The target was a bacterial toxin of the PemK/MazF family, part of a type II toxin-antitoxin system.

Target sequence: MRKGTILFHPSFEFTNGEIGRKYLIILNSPVIKNLEPYLFCKTTSQSQNKPQTPGCHAEKNLYCIDAKFDFFLKKTWVQFFEIYEANYEELIKQHFELGIEVKGELRTETISAIINCIKKSDDVSAYHLSLLK

Its site was a largely helical surface, and the binder was a nanobody with this starting sequence: QLQLVESGGGLVQAGGSMRLSCAASGSDDEYVMGWHRQAPGKQRELVAAIFGSLRFYDDSVKGRFTISRDNTKNTVYLQMNSLKVEDTAVYYCARFEDIDFFETYWGQGTQVTVSS

In silico complex, binder last:
């Protein structure tokens, strides 16, 4: 997997313990031999209280992808306030046991714009920023 | 180039056992390795996969089939016990470059025929 990969998680566990279906965006291209973790974030198509202008909204930790501009059919917000980690072994386990799977890949220009947007945020840790290449 | 060479297929009676082998040139344990099968008129389906200490099985073979790896021989095995007629298929060894099998390298396949 490489940055811009879109995962579908049929049983994603949210921080509050609830479980639901979620599309996830891979943010980096780790070298598996180096045991580097994958970084990923959630997406949502729920528009309530979301900025409607396509592009970067770093002050809200959101990137807005316009409907049908890229993979997503609906206007979609990439939510990078919370960045998740998993190593390759964890993702392999979730693929076989929980049905996590690759659904597509963002355009190079879209994932580059998302990463540049994340780098403008005051809320993303220095550790996570160091893993975004 | 990576080469995958399957062996061990053949004819066996229902209830019997068989062991398939996949010798890989230059592979190591950092890749997902697995077995797929294709029965006549059906699509190729995953049977089992191995990565490090992790083992995965299709529900239809759990408790009957065992995947294992001998890293000193660069060889992956599929031990098939309690064979059924519906296990009749061509069995393919595979190496996967990614969790989604985005880039898959296939062997030539070995025929397994289970007679009643």
């Amino acid at each position: 997997m490489r940055k811009g990969t879109i995962l579908f998680h049929p049983s994603f566990e949210f921080t509050n313990g609830e479980i639901g279906r979620k599309y996830l965006i891979i943010l980096n291209s780790p070298v598996i031999k180096n045991l580097e973790p994958y970084l990923f974030c959630k997406t949502t198509s729920q528009s309530q209280n979301k900025p409607q202008t396509p592009g970067c909204h770093a002050e809200k930790n959101l990137y807005c992808i316009d409907a049908k501009f890229d993979f997503f059919l609906k206007k979609t917000w990439v939510q990078f306030f919370e960045i998740y980690e998993a190593n390759y072994e964890e993702l392999i386990k979730q693929h076989f046991e929980l049905g996590i799977e690759v659904k597509g890949e963002l355009r190079t220009e879209t994932i580059s714009a998302i990463i540049n947007c994340i780098k403008k945020s005051d809320d993303v840790s220095a550790y996570h920023l160091s893993l975004l290449k | 180039q990576l080469q995958l060479v399957e062996s061990g297929g053949g004819l066996v009676q229902a209830g019997g056992s068989m062991r398939l082998s996949c010798a890989a040139s230059g592979s190591d344990d950092e890749y997902v390795m697995g077995w797929h099968r294709q029965a006549p008129g059906k699509q190729r389906e995953l049977v089992a996969a191995i990565f490090g200490s992790l083992r995965f099985y299709d529900d239809s073979v759990k408790g009957r089939f065992t995947i294992s790896r001998d890293n000193t021989k660069n060889t992956v095995y599929l031990q098939m016990n309690s064979l059924k007629v519906e296990d009749t298929a061509v069995y393919y060894c595979a190496r996967f470059e990614d969790i989604d099998f985005f880039e898959t390298y296939w062997g030539q396949g070995t025929q397994v025929t289970v007679s009643s």

The site comprised target I32, Y88, E89, I92, K93, H95, F96 and E97 in helices, V102 in a strand, and M1 and R2 in a loop. Numbering runs sequentially along each chain, not by an antibody scheme. All structures were computer models, and all binding outcomes were predictions drawn from them, not measurements. The starting design, which could not be placed reliably on the target, served as the current lead until a variant surpassed it.

## Trial 1: L54M

For the L54M variant, predicted affinity relative to the current lead stayed about level, so the lead was kept. This CDR2 substitution traded a branched hydrophobic side chain for a flexible one, and neither gave a dependable binding mode.

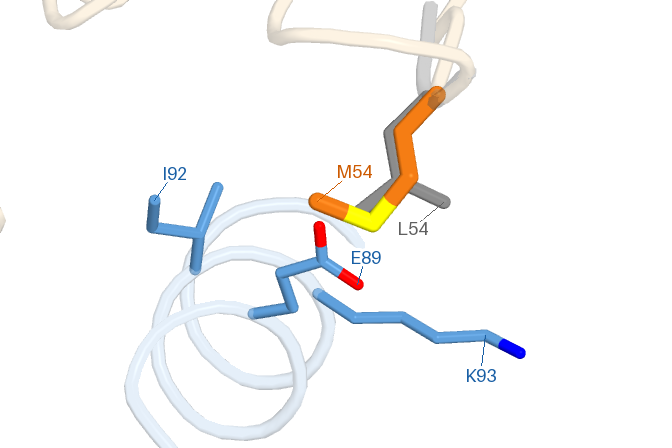
L54M near target E89, I92 and K93, with the old side chain gray, the new one orange and target residues blue. These views use one predicted model apiece and draw its polar contacts as dashes; the text goes by what most predictions agree on, which may be fewer bonds.

## Trial 2: I99M

Summary for I99M: a neutral change in predicted binding, not carried forward. Methionine at this CDR3 position left the nanobody's placement unresolved.

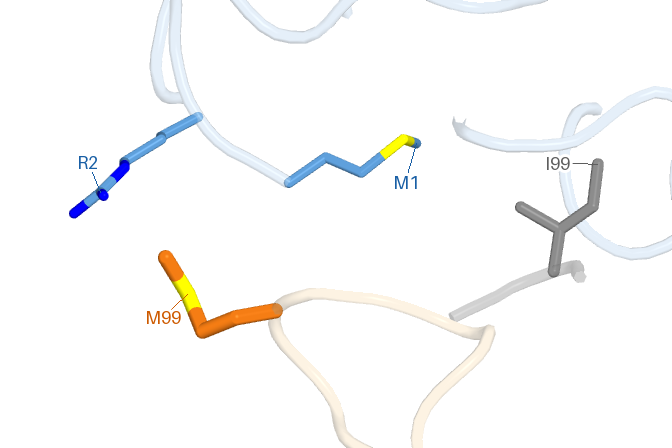
I99M near target M1 and R2, with the old binder overlaid on the new pose.

## Trial 3: L54R+I99V+F101Y

L54R+I99V+F101Y was flagged in modelling as probably looser than the current lead, and was dropped. It added a charge in CDR2 and, in CDR3, shortened one side chain and added a hydroxyl to another. No trustworthy contacts were available to explain the decline.

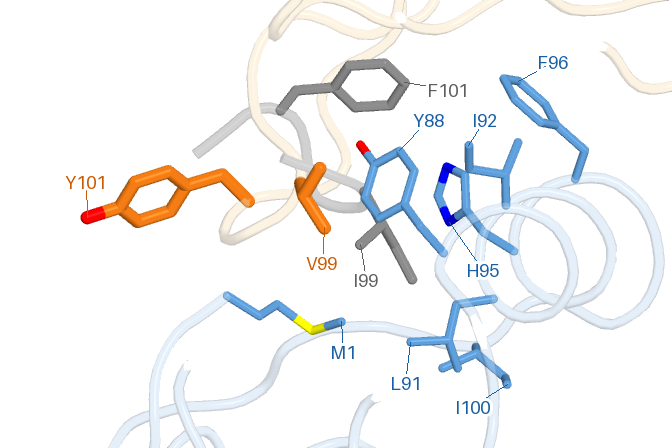
I99V+F101Y with target M1, Y88, I92 and H95.

## Trial 4: I99W

With I99W, predicted affinity stayed roughly level, and the starting design remained the lead. Even a large aromatic ring here in CDR3 did not settle how the nanobody bound.

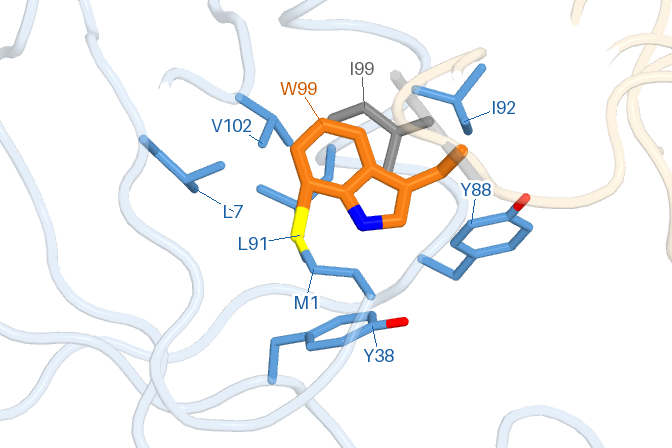
I99W with target M1, Y88, L91 and I92.

## Trial 5: D29E+D100T

Summary for D29E+D100T: a predicted improvement, which became the current lead. A credible binding mode emerged, with T100 in CDR3 resting against target M1 and V102, while E29 in CDR1 made no lasting contact. Removing a charge beside these hydrophobic target residues plausibly helped, although neither substitution was tested alone.

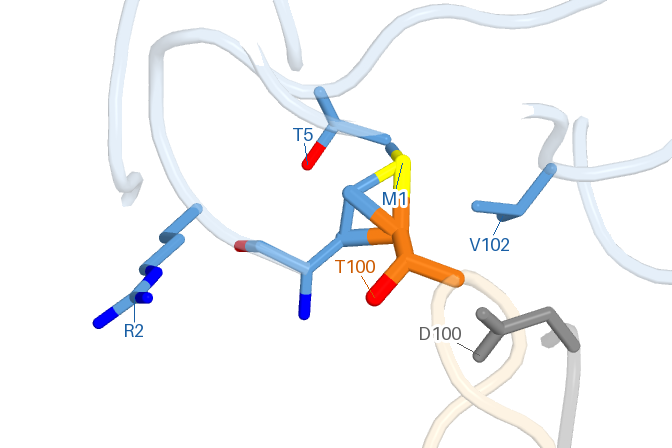
D100T with target M1, R2, T5 and V102.

## Trial 6: F51Y+D98H+I99D

F51Y+D98H+I99D was flagged in modelling as probably tighter than the current lead, and replaced it. In CDR2, Y51 kept phenylalanine's contacts with target Y88 and E89 but not I92. In CDR3, D98 had touched target M1 and hydrogen-bonded to its backbone; H98 made a backbone-to-backbone bond there and reached target I32. D99 only grazed target M1 and R2, giving up isoleucine's packing on Y88, L91 and I92.

Elsewhere, binder V32, F96 and F101 gained contacts with target Y88, F96 and M1 respectively, while binder T100 lost its packing. The benefit may have come from this broader rearrangement.

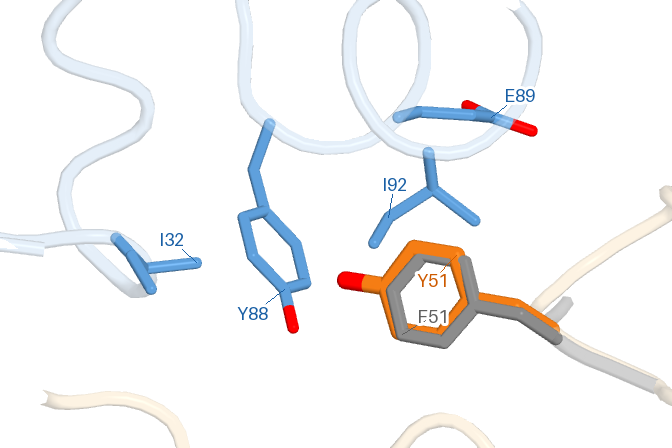
F51Y with target I32, Y88, E89 and I92.

## Trial 7: A49I+F96L+F101Y

For A49I+F96L+F101Y, predicted affinity fell sharply, and the lead stood. Binder A49 in CDR2 had touched target F96. In CDR3, binder F96 had met target H95 and F96, and binder F101 had nestled among target M1, Y88, L91, I92 and V102. The variant could not be placed reliably. Crowding at 49, a lost ring at 96 or a hydroxyl in greasy surroundings at 101 could each have contributed.

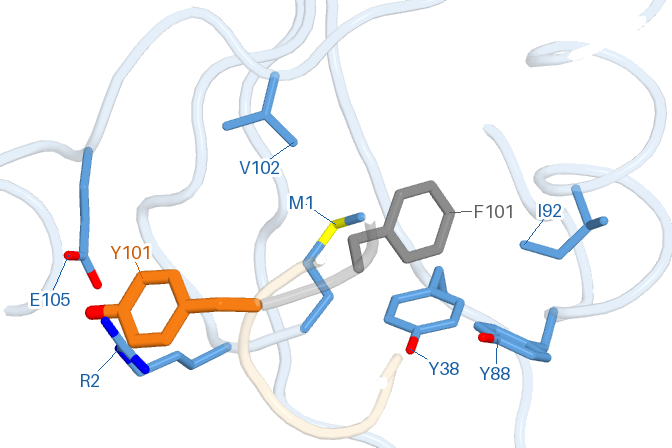
F101Y overlaid on the earlier design's pose, with target M1, Y88, I92 and V102.

## Trial 8: H98W

Summary for H98W: a neutral change in predicted binding, so histidine stayed. Tryptophan exchanged the contacts with target M1 and I32 for a hydrogen bond to Y88 and packing against Y88, L91, I92 and H95. The nanobody shifted, making and breaking other contacts, and the gains and losses apparently cancelled.

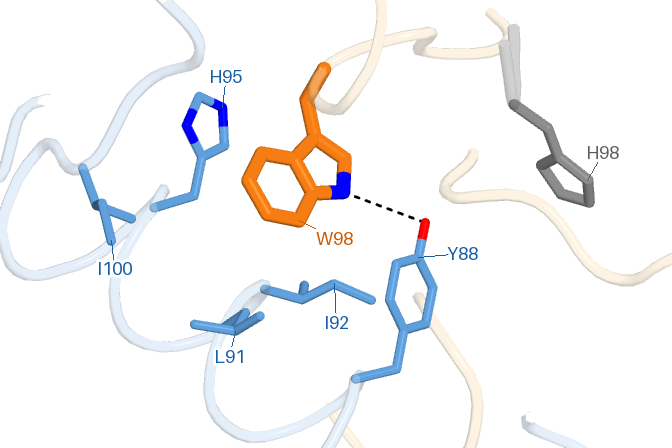
H98W with target Y88, L91, I92 and H95, the old binder overlaid on the new pose.

## Trial 9: Y51N

Y51N was flagged in modelling as probably far looser than the current lead, and was discarded. Tyrosine had lain against target Y88 and E89, whereas asparagine left no convincing binding mode. A small polar amide presumably could not replace the ring's broad packing surface.

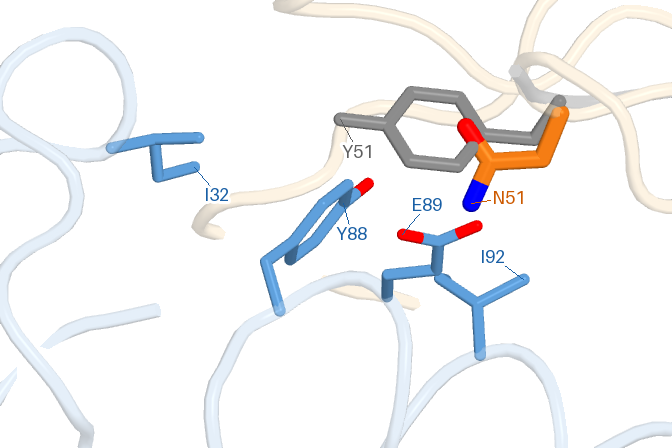
Y51N overlaid on the earlier design's pose, with target I32, Y88, E89 and I92.

## Trial 10: S53R+F102A

For S53R+F102A, predicted affinity fell, and neither substitution was kept. S53 in CDR2 had brushed target E89, but arginine lay near target K33, where like charges may have repelled. In CDR3, alanine replaced F102's packing on target H95, E101 and V102 with a backbone hydrogen bond to H95. The nanobody also shifted, losing its H98 backbone bond to target M1.

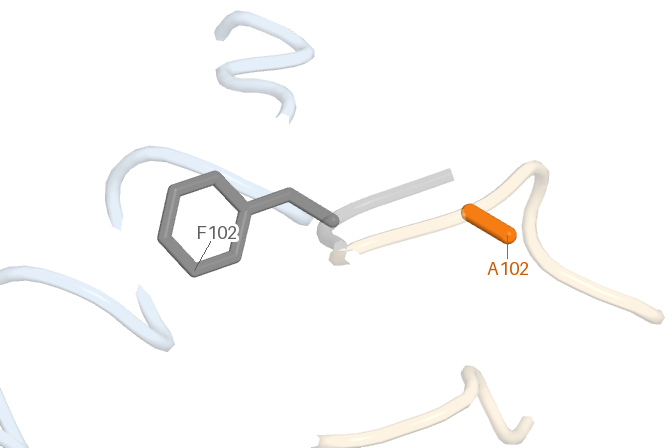
F102A with the old binder overlaid on the new pose and no target residue close enough to draw.

## Trial 11: L54H

Summary for L54H: a large predicted setback, leaving the lead unchanged. Leucine had leaned on target E89 and K93, and with histidine the placement became uncertain. Charged residues have hydrocarbon stems, which may have suited leucine better than a polar ring.

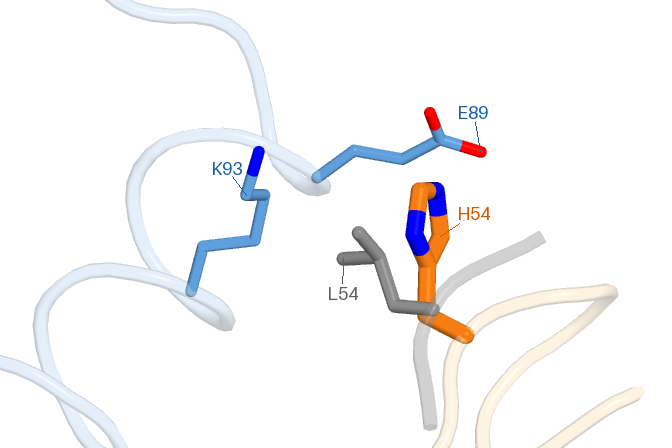
L54H with target E89 and K93.

## Trial 12: L54M+F101L+F102R+E103P

L54M+F101L+F102R+E103P was flagged in modelling as probably tighter, and became the current lead. M54 retained leucine's contacts and reached target F96, and both it and binder S53 gained backbone hydrogen bonds to target E89. L101 kept target M1, Y88 and V102, exchanging L91 and I92 for packing and a backbone hydrogen bond with H95. R102 lost phenylalanine's packing and only skimmed target E101, while binder position 103 made no persistent contact before or after.

The new hydrogen bonds may explain the gain, but no single substitution could be credited. L54M alone had been neutral in the starting design.

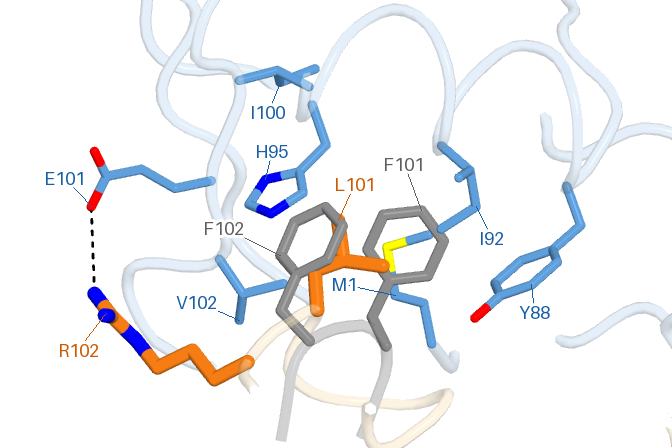
F101L+F102R with target M1, Y88, H95, E101 and V102.

## Trial 13: V32Y+G52V+S53T+F56L

For V32Y+G52V+S53T+F56L, predicted affinity fell steeply, so the lead was retained. V32 in CDR1 had sat against target Y88, I92 and F96. In CDR2, G52 had grazed target E89, S53 had hydrogen-bonded to it, and F56 had met target F96. No reliable binding mode remained, perhaps because three enlarged residues crowded a close-fitting surface.

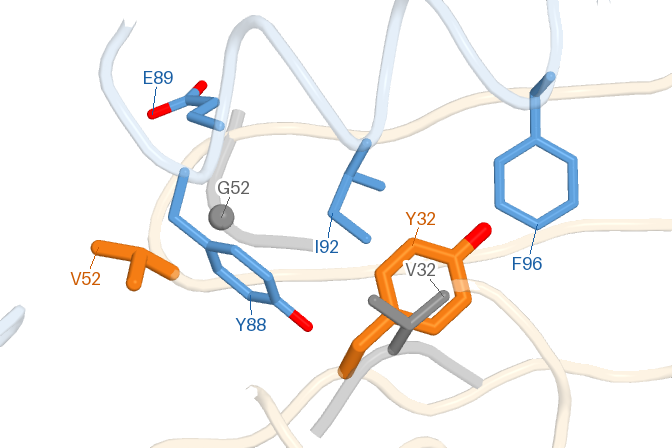
V32Y+G52V with target Y88, E89, I92 and F96.

## Trial 14: E97D

Summary for E97D: a predicted improvement, adopted as the current lead. Glutamate in CDR3 had scarcely reached target Y88, and the shorter aspartate made no stable contact. Neighbouring binder H98, however, gained a hydrogen bond to target Y88, suggesting an indirect benefit from shortening the side chain while keeping its charge.

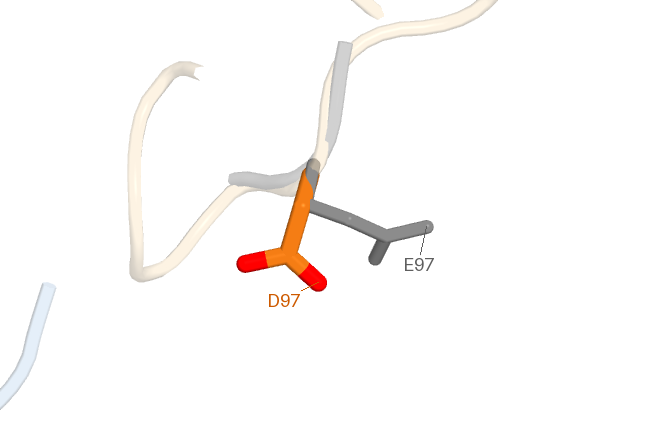
E97D, with no target residue close enough to draw.

## Trial 15: Y51F+S53G

Y51F+S53G was flagged in modelling as probably indistinguishable from the current lead, and was not adopted. F51 kept target Y88 and E89 and added I92, which binder M54 and F56 also reached. Binder positions 53 and 54 lost their hydrogen bonds to target E89. The new hydrophobic packing may have offset those losses.

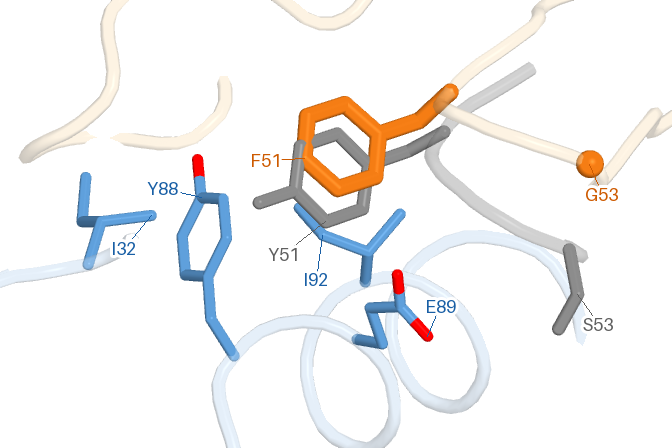
Y51F+S53G with target I32, Y88, E89 and I92.

## Trial 16: F96L+R102H

For F96L+R102H, predicted affinity fell, and the lead stood. Binder L96 still touched target F96, and H102, like arginine, barely reached target V102. Farther away, binder S53 and M54 lost their hydrogen bonds to target E89 as CDR2 gained packing on target I92. A similar exchange had been neutral in trial 15, so the contacts did not fully explain this result.

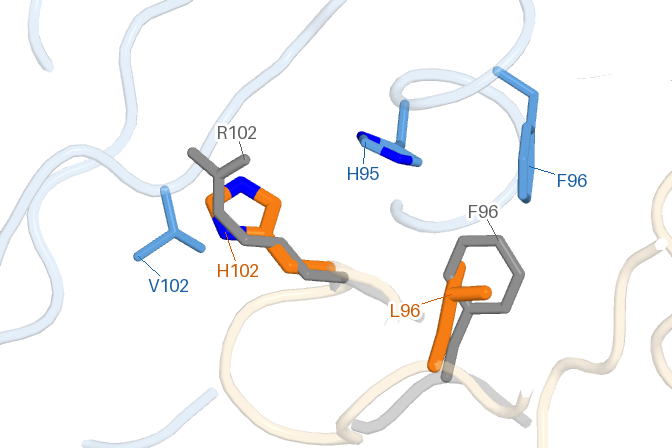
F96L+R102H with target H95, F96 and V102.

## What the predictions favored

The best design came from trial 14 and carried D29E+F51Y+L54M+E97D+D98H+I99D+D100T+F101L+F102R+E103P. Its predicted binding was far better than the start's, with moderate confidence in the modelled interface.

Final sequence: QLQLVESGGGLVQAGGSMRLSCAASGSDEEYVMGWHRQAPGKQRELVAAIYGSMRFYDDSVKGRFTISRDNTKNTVYLQMNSLKVEDTAVYYCARFDHDTLRPTYWGQGTQVTVSS

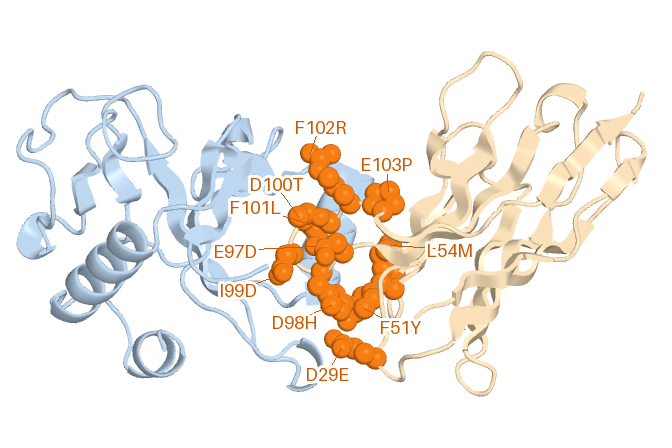
The whole final complex, with the target pale blue, the binder pale orange and side chains that differ from the start as orange spheres.

The predictions favored a hydrophobic centre edged with polar bonds. Binder V32, framework L46, A49, M54, F56 and F96 gathered around target F96, while binder L101 covered target M1, Y88, I92, H95 and V102. At the edges, binder S53 and M54 hydrogen-bonded to target E89, binder H98 bonded to target M1 and Y88, and binder D99 formed a salt bridge with target R2.

The favored side chains were an aromatic ring at 51, leucine or methionine at 54, a hydrophobic residue at 101 and aspartate over glutamate at 97, with histidine or tryptophan tolerated at 98. The clearest things to avoid were asparagine at 51 and histidine at 54. Combined substitutions argued more tentatively against extra bulk at 32, 49 and 52, arginine at 53, leucine at 96 and tyrosine at 101.